# A minibinder along the strand edge of an ASCH domain-containing protein

The starting design was an 85-residue minibinder that laid its first strand alongside a strand of its target, an ASCH domain-containing protein. Nothing here was made or tested; structures and outcomes alike were computed.

The target: MGFQTEFNSVCKFKNDQELYELFEYGRGKMVKEGFRVFPTGQKVIAYTPDNVAVAIVRIVGCIAEINFQGEEVTEVEMEFIRKLNEEESRIQTKLAFEMFFGEQKV

The starting binder: HFPDSLLRLRQTPSEGGIRVEAYIPRPDREVARRVLRRSLRQLLGLYGSNVDIYIEIASDDERLIALVRRIASEFPELSIEVRVN

Predicted complex (target, then binder):
Amino acid sequence: MGFQTEFNSVCKFKNDQELYELFEYGRGKMVKEGFRVFPTGQKVIAYTPDNVAVAIVRIVGCIAEINFQGEEVTEVEMEFIRKLNEEESRIQTKLAFEMFFGEQKV
Amino acid sequence: HFPDSLLRLRQTPSEGGIRVEAYIPRPDREVARRVLRRSLRQLLGLYGSNVDIYIEIASDDERLIALVRRIASEFPELSIEVRVN
């Protein structure tokens, strides 16, 4: 499905430090490869680097850029809304693997 | 702030939709043609007409300016303002 790169990239953290900052400060940032349009203003599910659904966040800002080397990056800022409980996390993780993470290749 | 950009697009929430500030600091018509059009198409799909877009061109390249204005005209559903500095 064509939306996969945008959806997956919006909400998957690269490392545990980014997640820690989100949980500790209620706000987080992530940097994604690619020049992307994000669902800014909307709530989305956030995932660990291991593709585990962990939180609901709201996208509060997004800056996409192409530099002179032609490199495309997008910086996304988000607001922490709440953690998922164990059942919510399990179900969302299973669905995300079926829809986005499983055997799909980028 | 991205001083070494070919194209920058800042997206922030607004009442009922999204505010988009696009900045084109250098005359790169291929980037403008490919990436800007794609981004506008995606914004239309996500938000419909609830998008306010402000494009700032920091170049006097007349072909770039005409191209950006033409691309903007392809999306009459969107509120697009093009400014040349």

Binder residues D4, L6, L7, L9 and Q11 formed a ladder of backbone hydrogen bonds with the target's stretch from C62 to F68. Beside it, the binder's first helix covered a target loop bearing F35, V37, P39 and T40. Each variant was built on the best design so far, and replacement positions always refer to the binder.

## The paired strand and its surroundings

We began with L to M at position 7 and S to V at position 14. L7 rested against target F35 and I66, while S14 had no lasting contact. The predicted consequence was strengthened binding, and both replacements were carried forward. M7 kept the F35 contact and its backbone bond but stopped packing against I66. Binder Q11 traded target R36 and V37 for T40, and binder L46 reached target V37. The gain may have come from this resettling, though neither replacement could be credited alone.

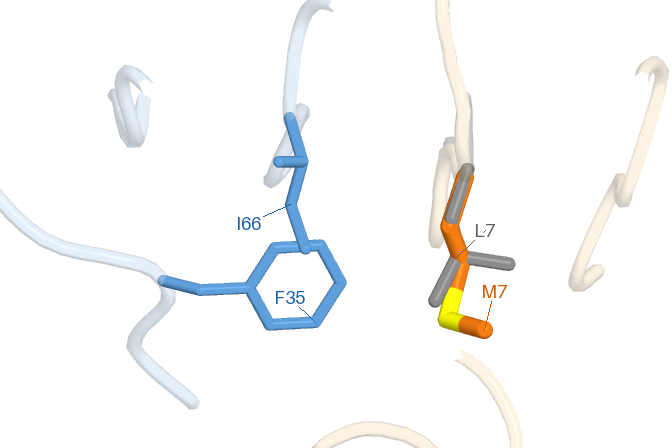
L to M at position 7, with the old side chain gray, the new one orange, and target F35 and I66 blue. Each close-up shows one of several predicted models, with close polar atoms joined by dashes; the text goes by what most predictions agree on, which may be fewer bonds.

Next came P to G at position 13 and R to F at position 41. P13 lay against target T40 and V60; R41 had no regular partner. This binder was expected to bind less avidly than the best design so far, and was dropped. G13 only grazed those residues, F41 found no partner, and binder Q11 lost its hydrogen bonds to target F38 and T40. Flexible glycine may have loosened this end of the strand.

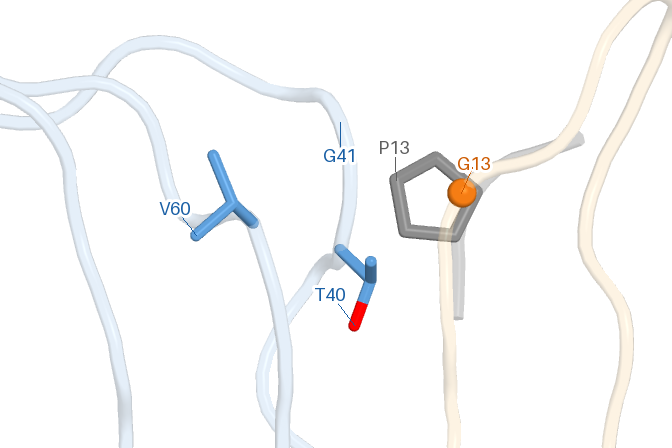
P to G at position 13, beside target T40, G41 and V60.

Another variant combined S to Y at position 5 with Q to G at position 11. S5 skimmed target E65 through N67, while Q11 hydrogen-bonded to target T40 and the backbones of F38 and C62. Predicted binding strength shrank sharply, and neither replacement was kept. Y5 leaned on target E65, but G11 retained only the backbone bond to C62. Losing the glutamine's bridge between the target's strand and loop was the likelier cause.

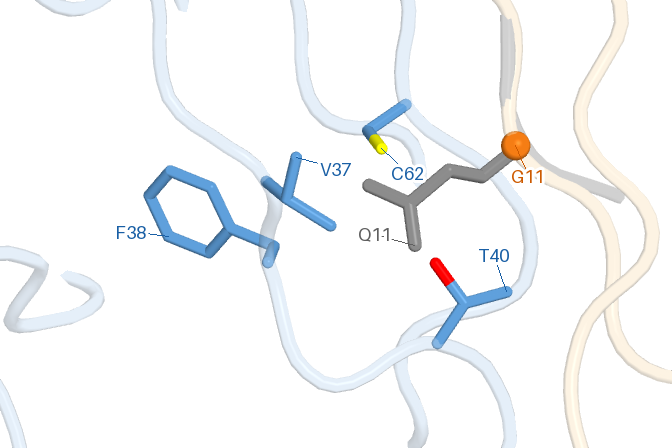
Q to G at position 11, with target V37, F38, T40 and C62.

We then saw L to V at position 9 with Q to N at position 11. L9 touched target F35 and paired with A64, and Q11 made the bridge just described. Following these replacements, the binder was predicted to bind far more weakly, and we left it behind. It could not be placed reliably on the target. Both side chains kept their chemistry but became shorter, which suggested that reach mattered.

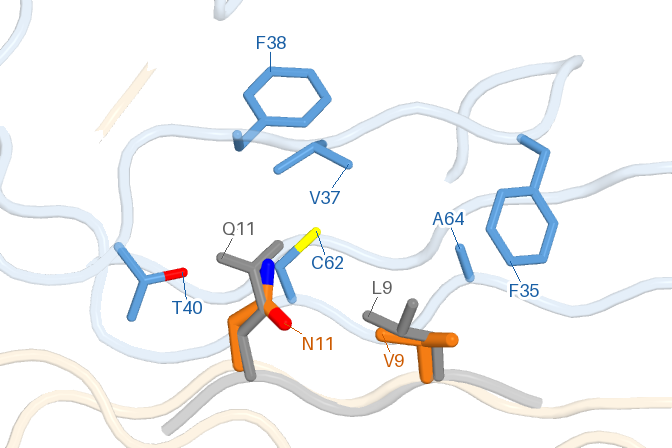
L to V at position 9 and Q to N at position 11, among target F35, F38, T40, C62 and A64.

## The helix face and the amino-terminal stretch

The next pair was D to L at position 4 and R to M at position 41. D4 by now only brushed target N67 and F68, and R41 held nothing steadily. Judged against the best design so far, the pair conferred no real change in predicted binding and was not adopted. L4 stayed peripheral and M41 met target F3, while binder P13 lost target V60 and binder R26 lost target F68. These changes may have offset one another.

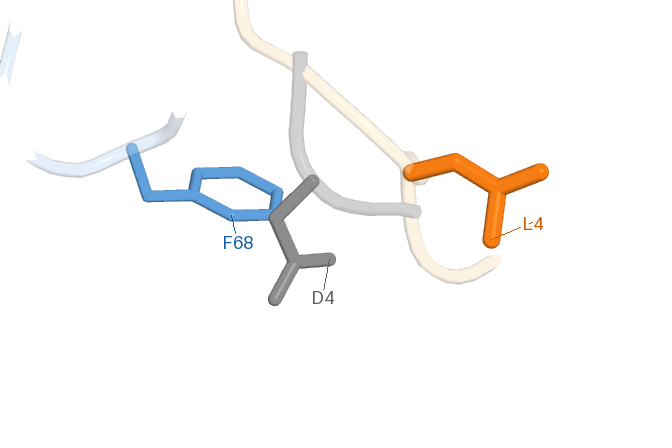
D to L at position 4, near target F68.

Within the helix came R to V at position 38 and L to V at position 43. R38 lightly touched target F35 and E72, and L43 sat against target V37. The variant gave a predicted loss of affinity and was set aside. V38 had no stable contact, V43 scarcely reached V37, and binder Q11 lost its hydrogen bonds to the target loop. Valine, short and a poor helix former, plausibly supported this face less well.

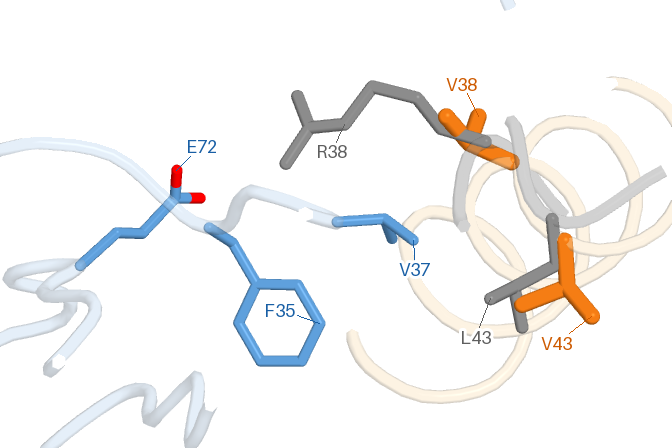
R to V at position 38 and L to V at position 43, facing target F35, V37 and E72.

Then F to M at position 2 accompanied Q to R at position 11. F2 lay on target E65, and Q11 linked target F38, T40 and C62. The computed consequence was greatly weakened binding, so both were discarded. No dependable bound arrangement emerged. Long, charged arginine may have been unable to fit where the neutral glutamine had sat.

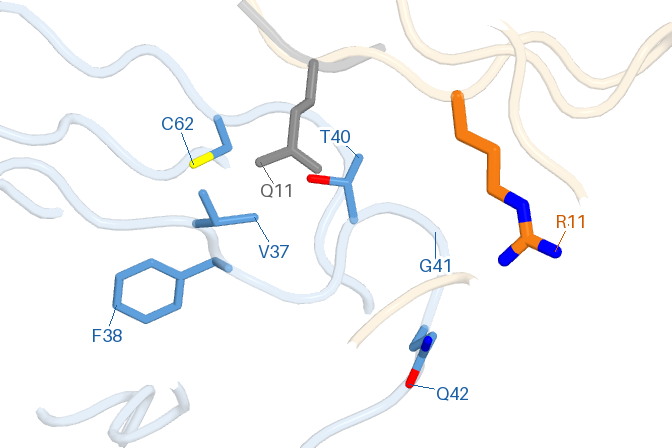
Q to R at position 11, laid onto the earlier design's pose near target F38, T40 and C62.

We moved to R to K at position 8 and Q to R at position 42. R8 lay across target I63 and E65, and binder Q42 touched target V37. This binder was expected to bind about as avidly as the best design so far, which stayed in place. Both new residues preserved that packing, probably through their similarly long stems. R42 added a hydrogen bond to target S9, perhaps balanced by contacts lost at binder L46 and Y47.

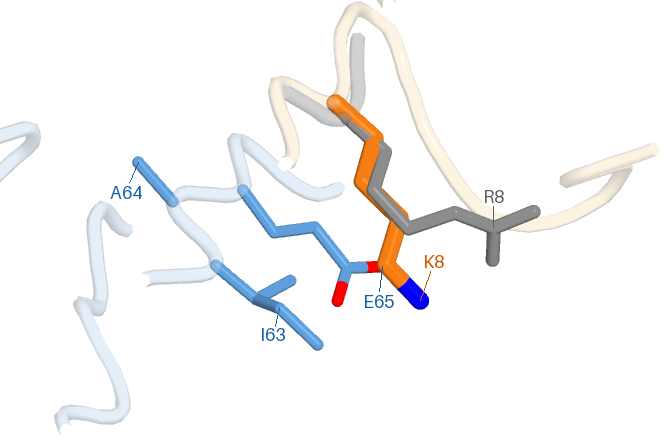
R to K at position 8, across from target I63, A64 and E65.

Adjacent residues changed with L to F at position 6 and M to R at position 7. Both originals bonded to the backbone of target I66, with L6 lying along target I66 through F68 and M7 against target F35. Modelled binding strength fell steeply, and the variant went no further. Its position on the target was uncertain. A charge beside the hydrophobic F35 was one plausible cause, and crowding by the new ring another.

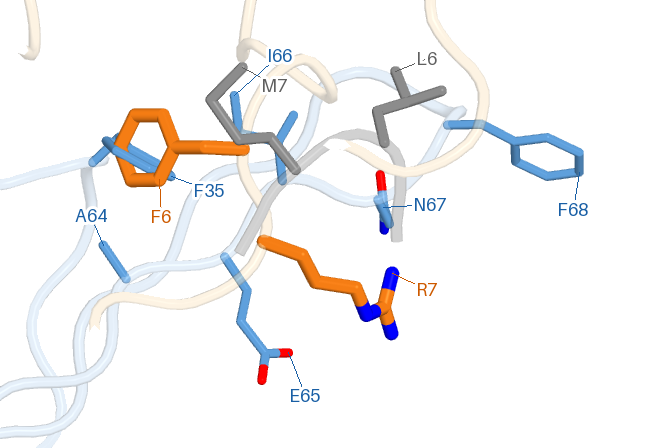
L to F at position 6 and M to R at position 7, laid onto the earlier design's pose near target F35, I66 and F68.

Next were R to S at position 26 and L to Q at position 43. R26 rested on target F68, and L43 on target V37. Following these replacements, the binder was modelled as binding more weakly, and neither was retained. S26 made no lasting contact, whereas Q43 still touched V37. Either uncovering the aromatic ring or putting a polar amide against valine could have been responsible.

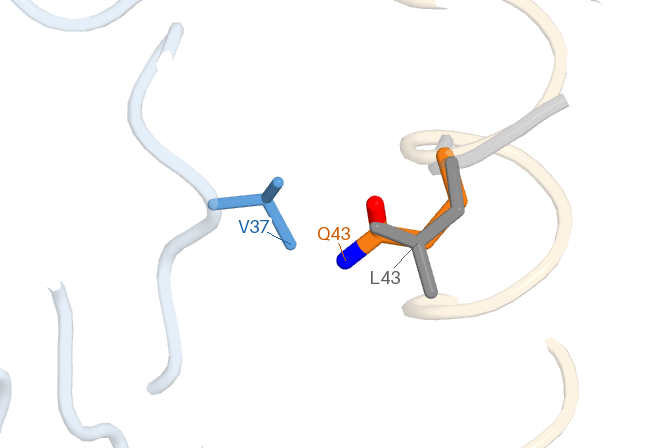
L to Q at position 43, next to target V37.

## The middle of the strand and its flanks

Here we had R to V at position 8 and V to I at position 35. R8 contacted target I63 and E65, and binder V35 contacted target F35 and I66. Judged against the best design so far, the pair conferred improved predicted binding, and both were carried forward. V8 kept the same partners, while I35 held only F35. Binder V31 took up target I66, and binder R38 hydrogen-bonded to the backbone of target F35. Valine's preference for strands and isoleucine's extra bulk were both plausible contributors.

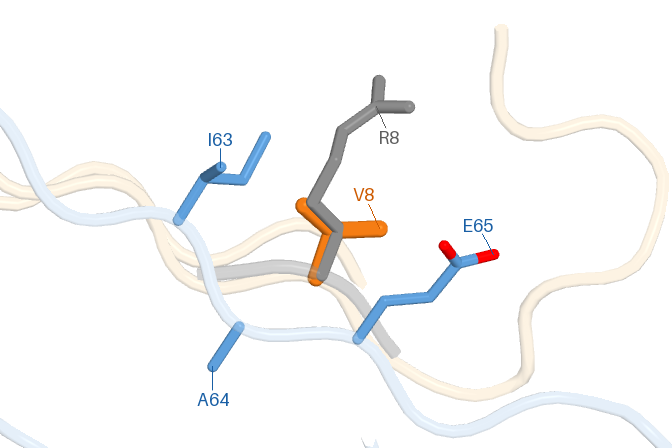
R to V at position 8, opposite target I63, A64 and E65.

Onto that design went P to I at position 13 and R to P at position 26. P13 touched target T40 and V60, and R26 touched target F68. The variant gave a large predicted loss of affinity and was dropped. I13 kept both partners and added target G41, but P26 hardly reached F68, and the salt bridge from binder R34 to target E72 disappeared. The new proline may have distorted the loop leading into the helix.

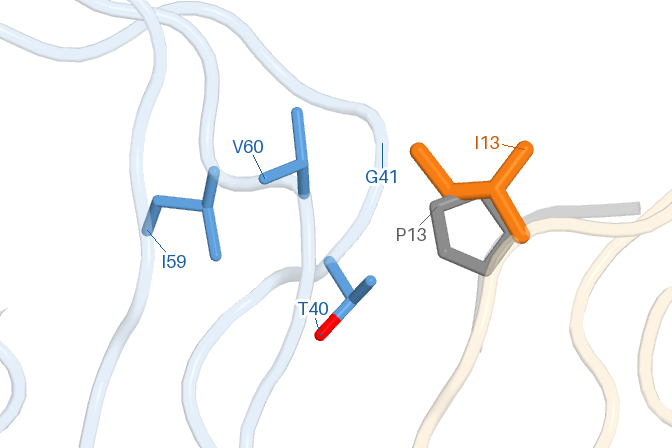
P to I at position 13, with target T40, G41, I59 and V60.

Then came F to Y at position 2 and T to R at position 12. F2 now lay on target I63, and T12 had no consistent contact. The predicted consequence was essentially preserved binding, and the pair was not taken up. Y2 merely brushed target I63 and E65, R12 skimmed target T40 and V60, and binder Y47 slipped off target P39. Both positions seemed peripheral.

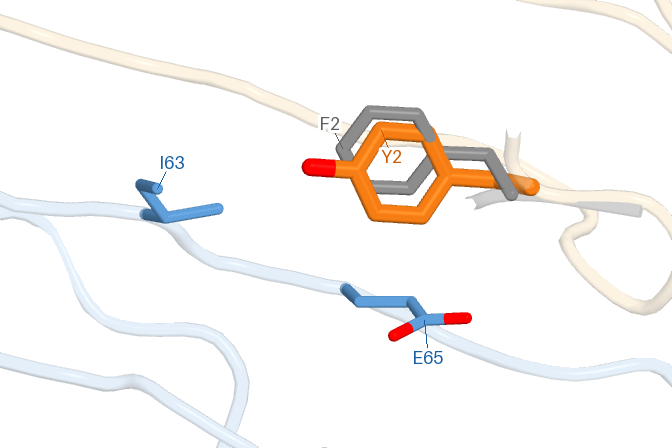
F to Y at position 2, near target I63 and E65.

## Around the target's loops

We turned to R to I at position 38 and Y to K at position 47. R38 bonded to the backbone of target F35; Y47 bonded to those of target F38 and T40 and covered P39. This binder was expected to bind less avidly than the best design so far, and was not kept. Neither new side chain held the target. A new hydrogen bond from binder Q42 to the backbone of target V37 apparently could not compensate.

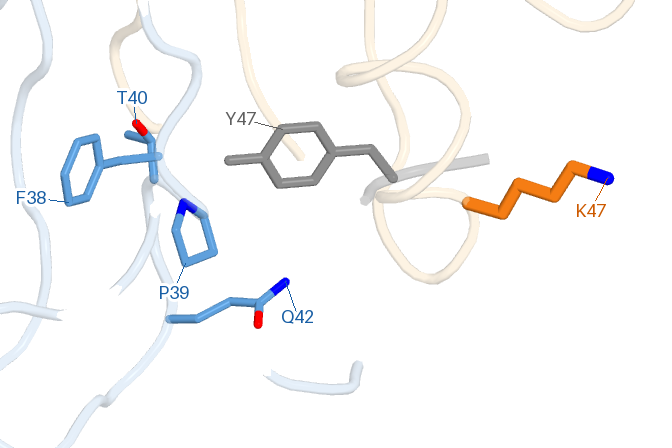
Y to K at position 47, by target F38, P39 and T40.

Another variant paired V to L at position 8 with R to G at position 26. V8 sat against target I63 and E65, and R26 against target F68. Predicted binding strength shrank, so both were set aside. L8 kept only I63, G26 lost contact, and binder D4 lost its backbone bond to F68. A looser hold around F68 was a reasonable explanation, though leucine may also have suited the strand less.

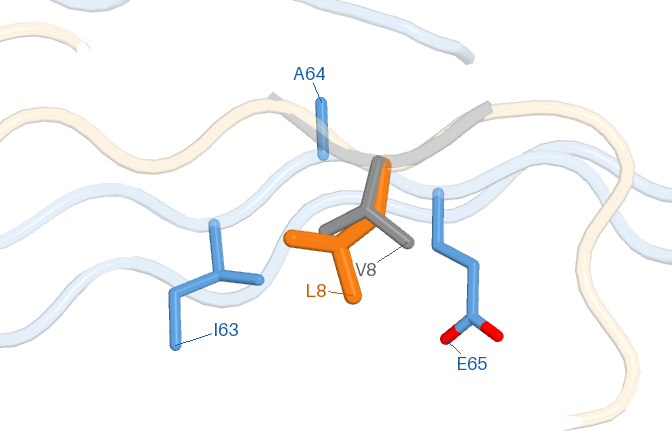
V to L at position 8, alongside target I63, A64 and E65.

Aromatic rings entered with R to Y at position 38 and L to W at position 43, where the originals met target F35 and V37 respectively. Following these replacements, the binder was predicted to bind much more weakly, and was discarded. W43 made only glancing contact with V37, Y38 met target T5, and binder V31 and I35 reached target F3. Binder Q11 lost its bond to target F38, and binder R34 its salt bridge. The bulky rings probably shifted the helix.

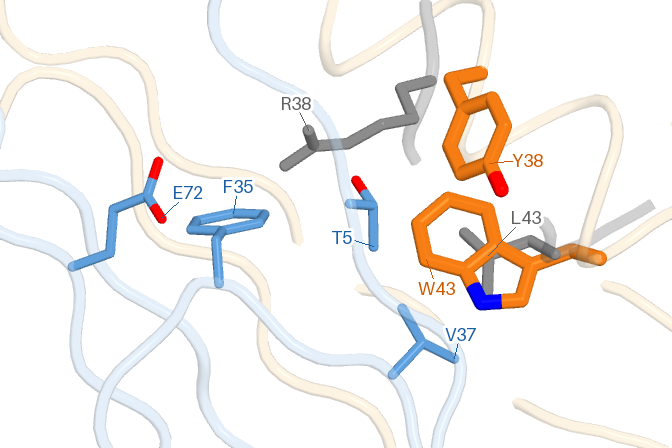
R to Y at position 38 and L to W at position 43, with target T5, F35, V37 and E72.

Next came Q to V at position 11 and L to F at position 46. Q11 still bridged the target's strand and loop, and L46 now touched target P39. Judged against the best design so far, the pair conferred diminished predicted binding and was left out. F46 spread across target V37, F38 and P39. V11 kept its packing on target T40 and backbone bond to C62, but the missing side-chain hydrogen bonds likely outweighed any added packing.

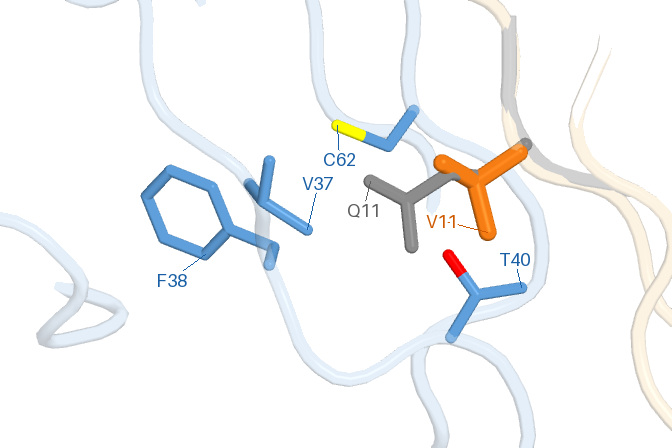
Q to V at position 11, amid target V37, F38, T40 and C62.

We also saw P to L at position 13 with I to V at position 18. Both originals touched target T40, and P13 also touched target V60. The variant gave roughly equal predicted affinity and was not adopted. L13 moved to target G41, while V18 stayed on T40. Proline itself therefore seemed dispensable at position 13.

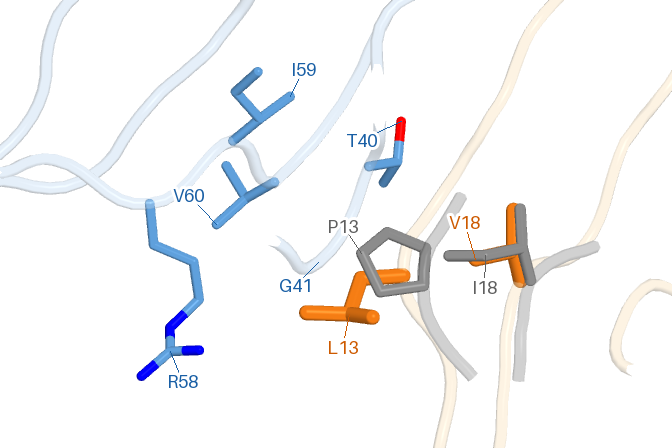
P to L at position 13 and I to V at position 18, around target T40, G41 and V60.

## What this target wanted from a binder

The best design overall carried M7, V8, V14 and I35. It had a confidently modelled interface and was predicted to bind far better than the starting design.

Its sequence: HFPDSLMVLRQTPVEGGIRVEAYIPRPDREVARRILRRSLRQLLGLYGSNVDIYIEIASDDERLIALVRRIASEFPELSIEVRVN

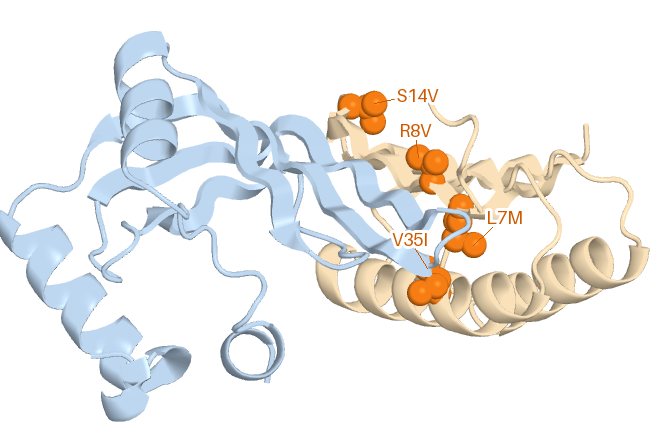
The whole final complex, with the target pale blue, the binder pale orange, and side chains that differ from the start as orange spheres.

Because replacements came in pairs, lessons about single positions remained inferences. The predictions favored a binder strand paired with target C62 through F68, with glutamine at position 11 reaching across to target F38 and T40. Every variant that replaced this glutamine fared worse. They also favored hydrophobic M7, L9 and I35 around target F35, and valine at position 8 over target I63 and E65.

On the binder's helix, the predictions favored a medium-sized hydrophobic side chain at position 43 against target V37, with R38 and Y47 hydrogen-bonding to the target loop's backbone. They favored keeping binder R26 too, although one variant lost its contact with target F68 at no evident cost. Binder positions 2, 4, 12, 18, 41 and 42 each tolerated a replacement, and position 13 accepted leucine.

The predictions argued against glycine in the paired strand, a charge at position 7 together with a ring at position 6, and bulky rings at positions 38 and 43. New contacts elsewhere did not rescue predicted binding when the hydrogen bonds to the target loop were given up.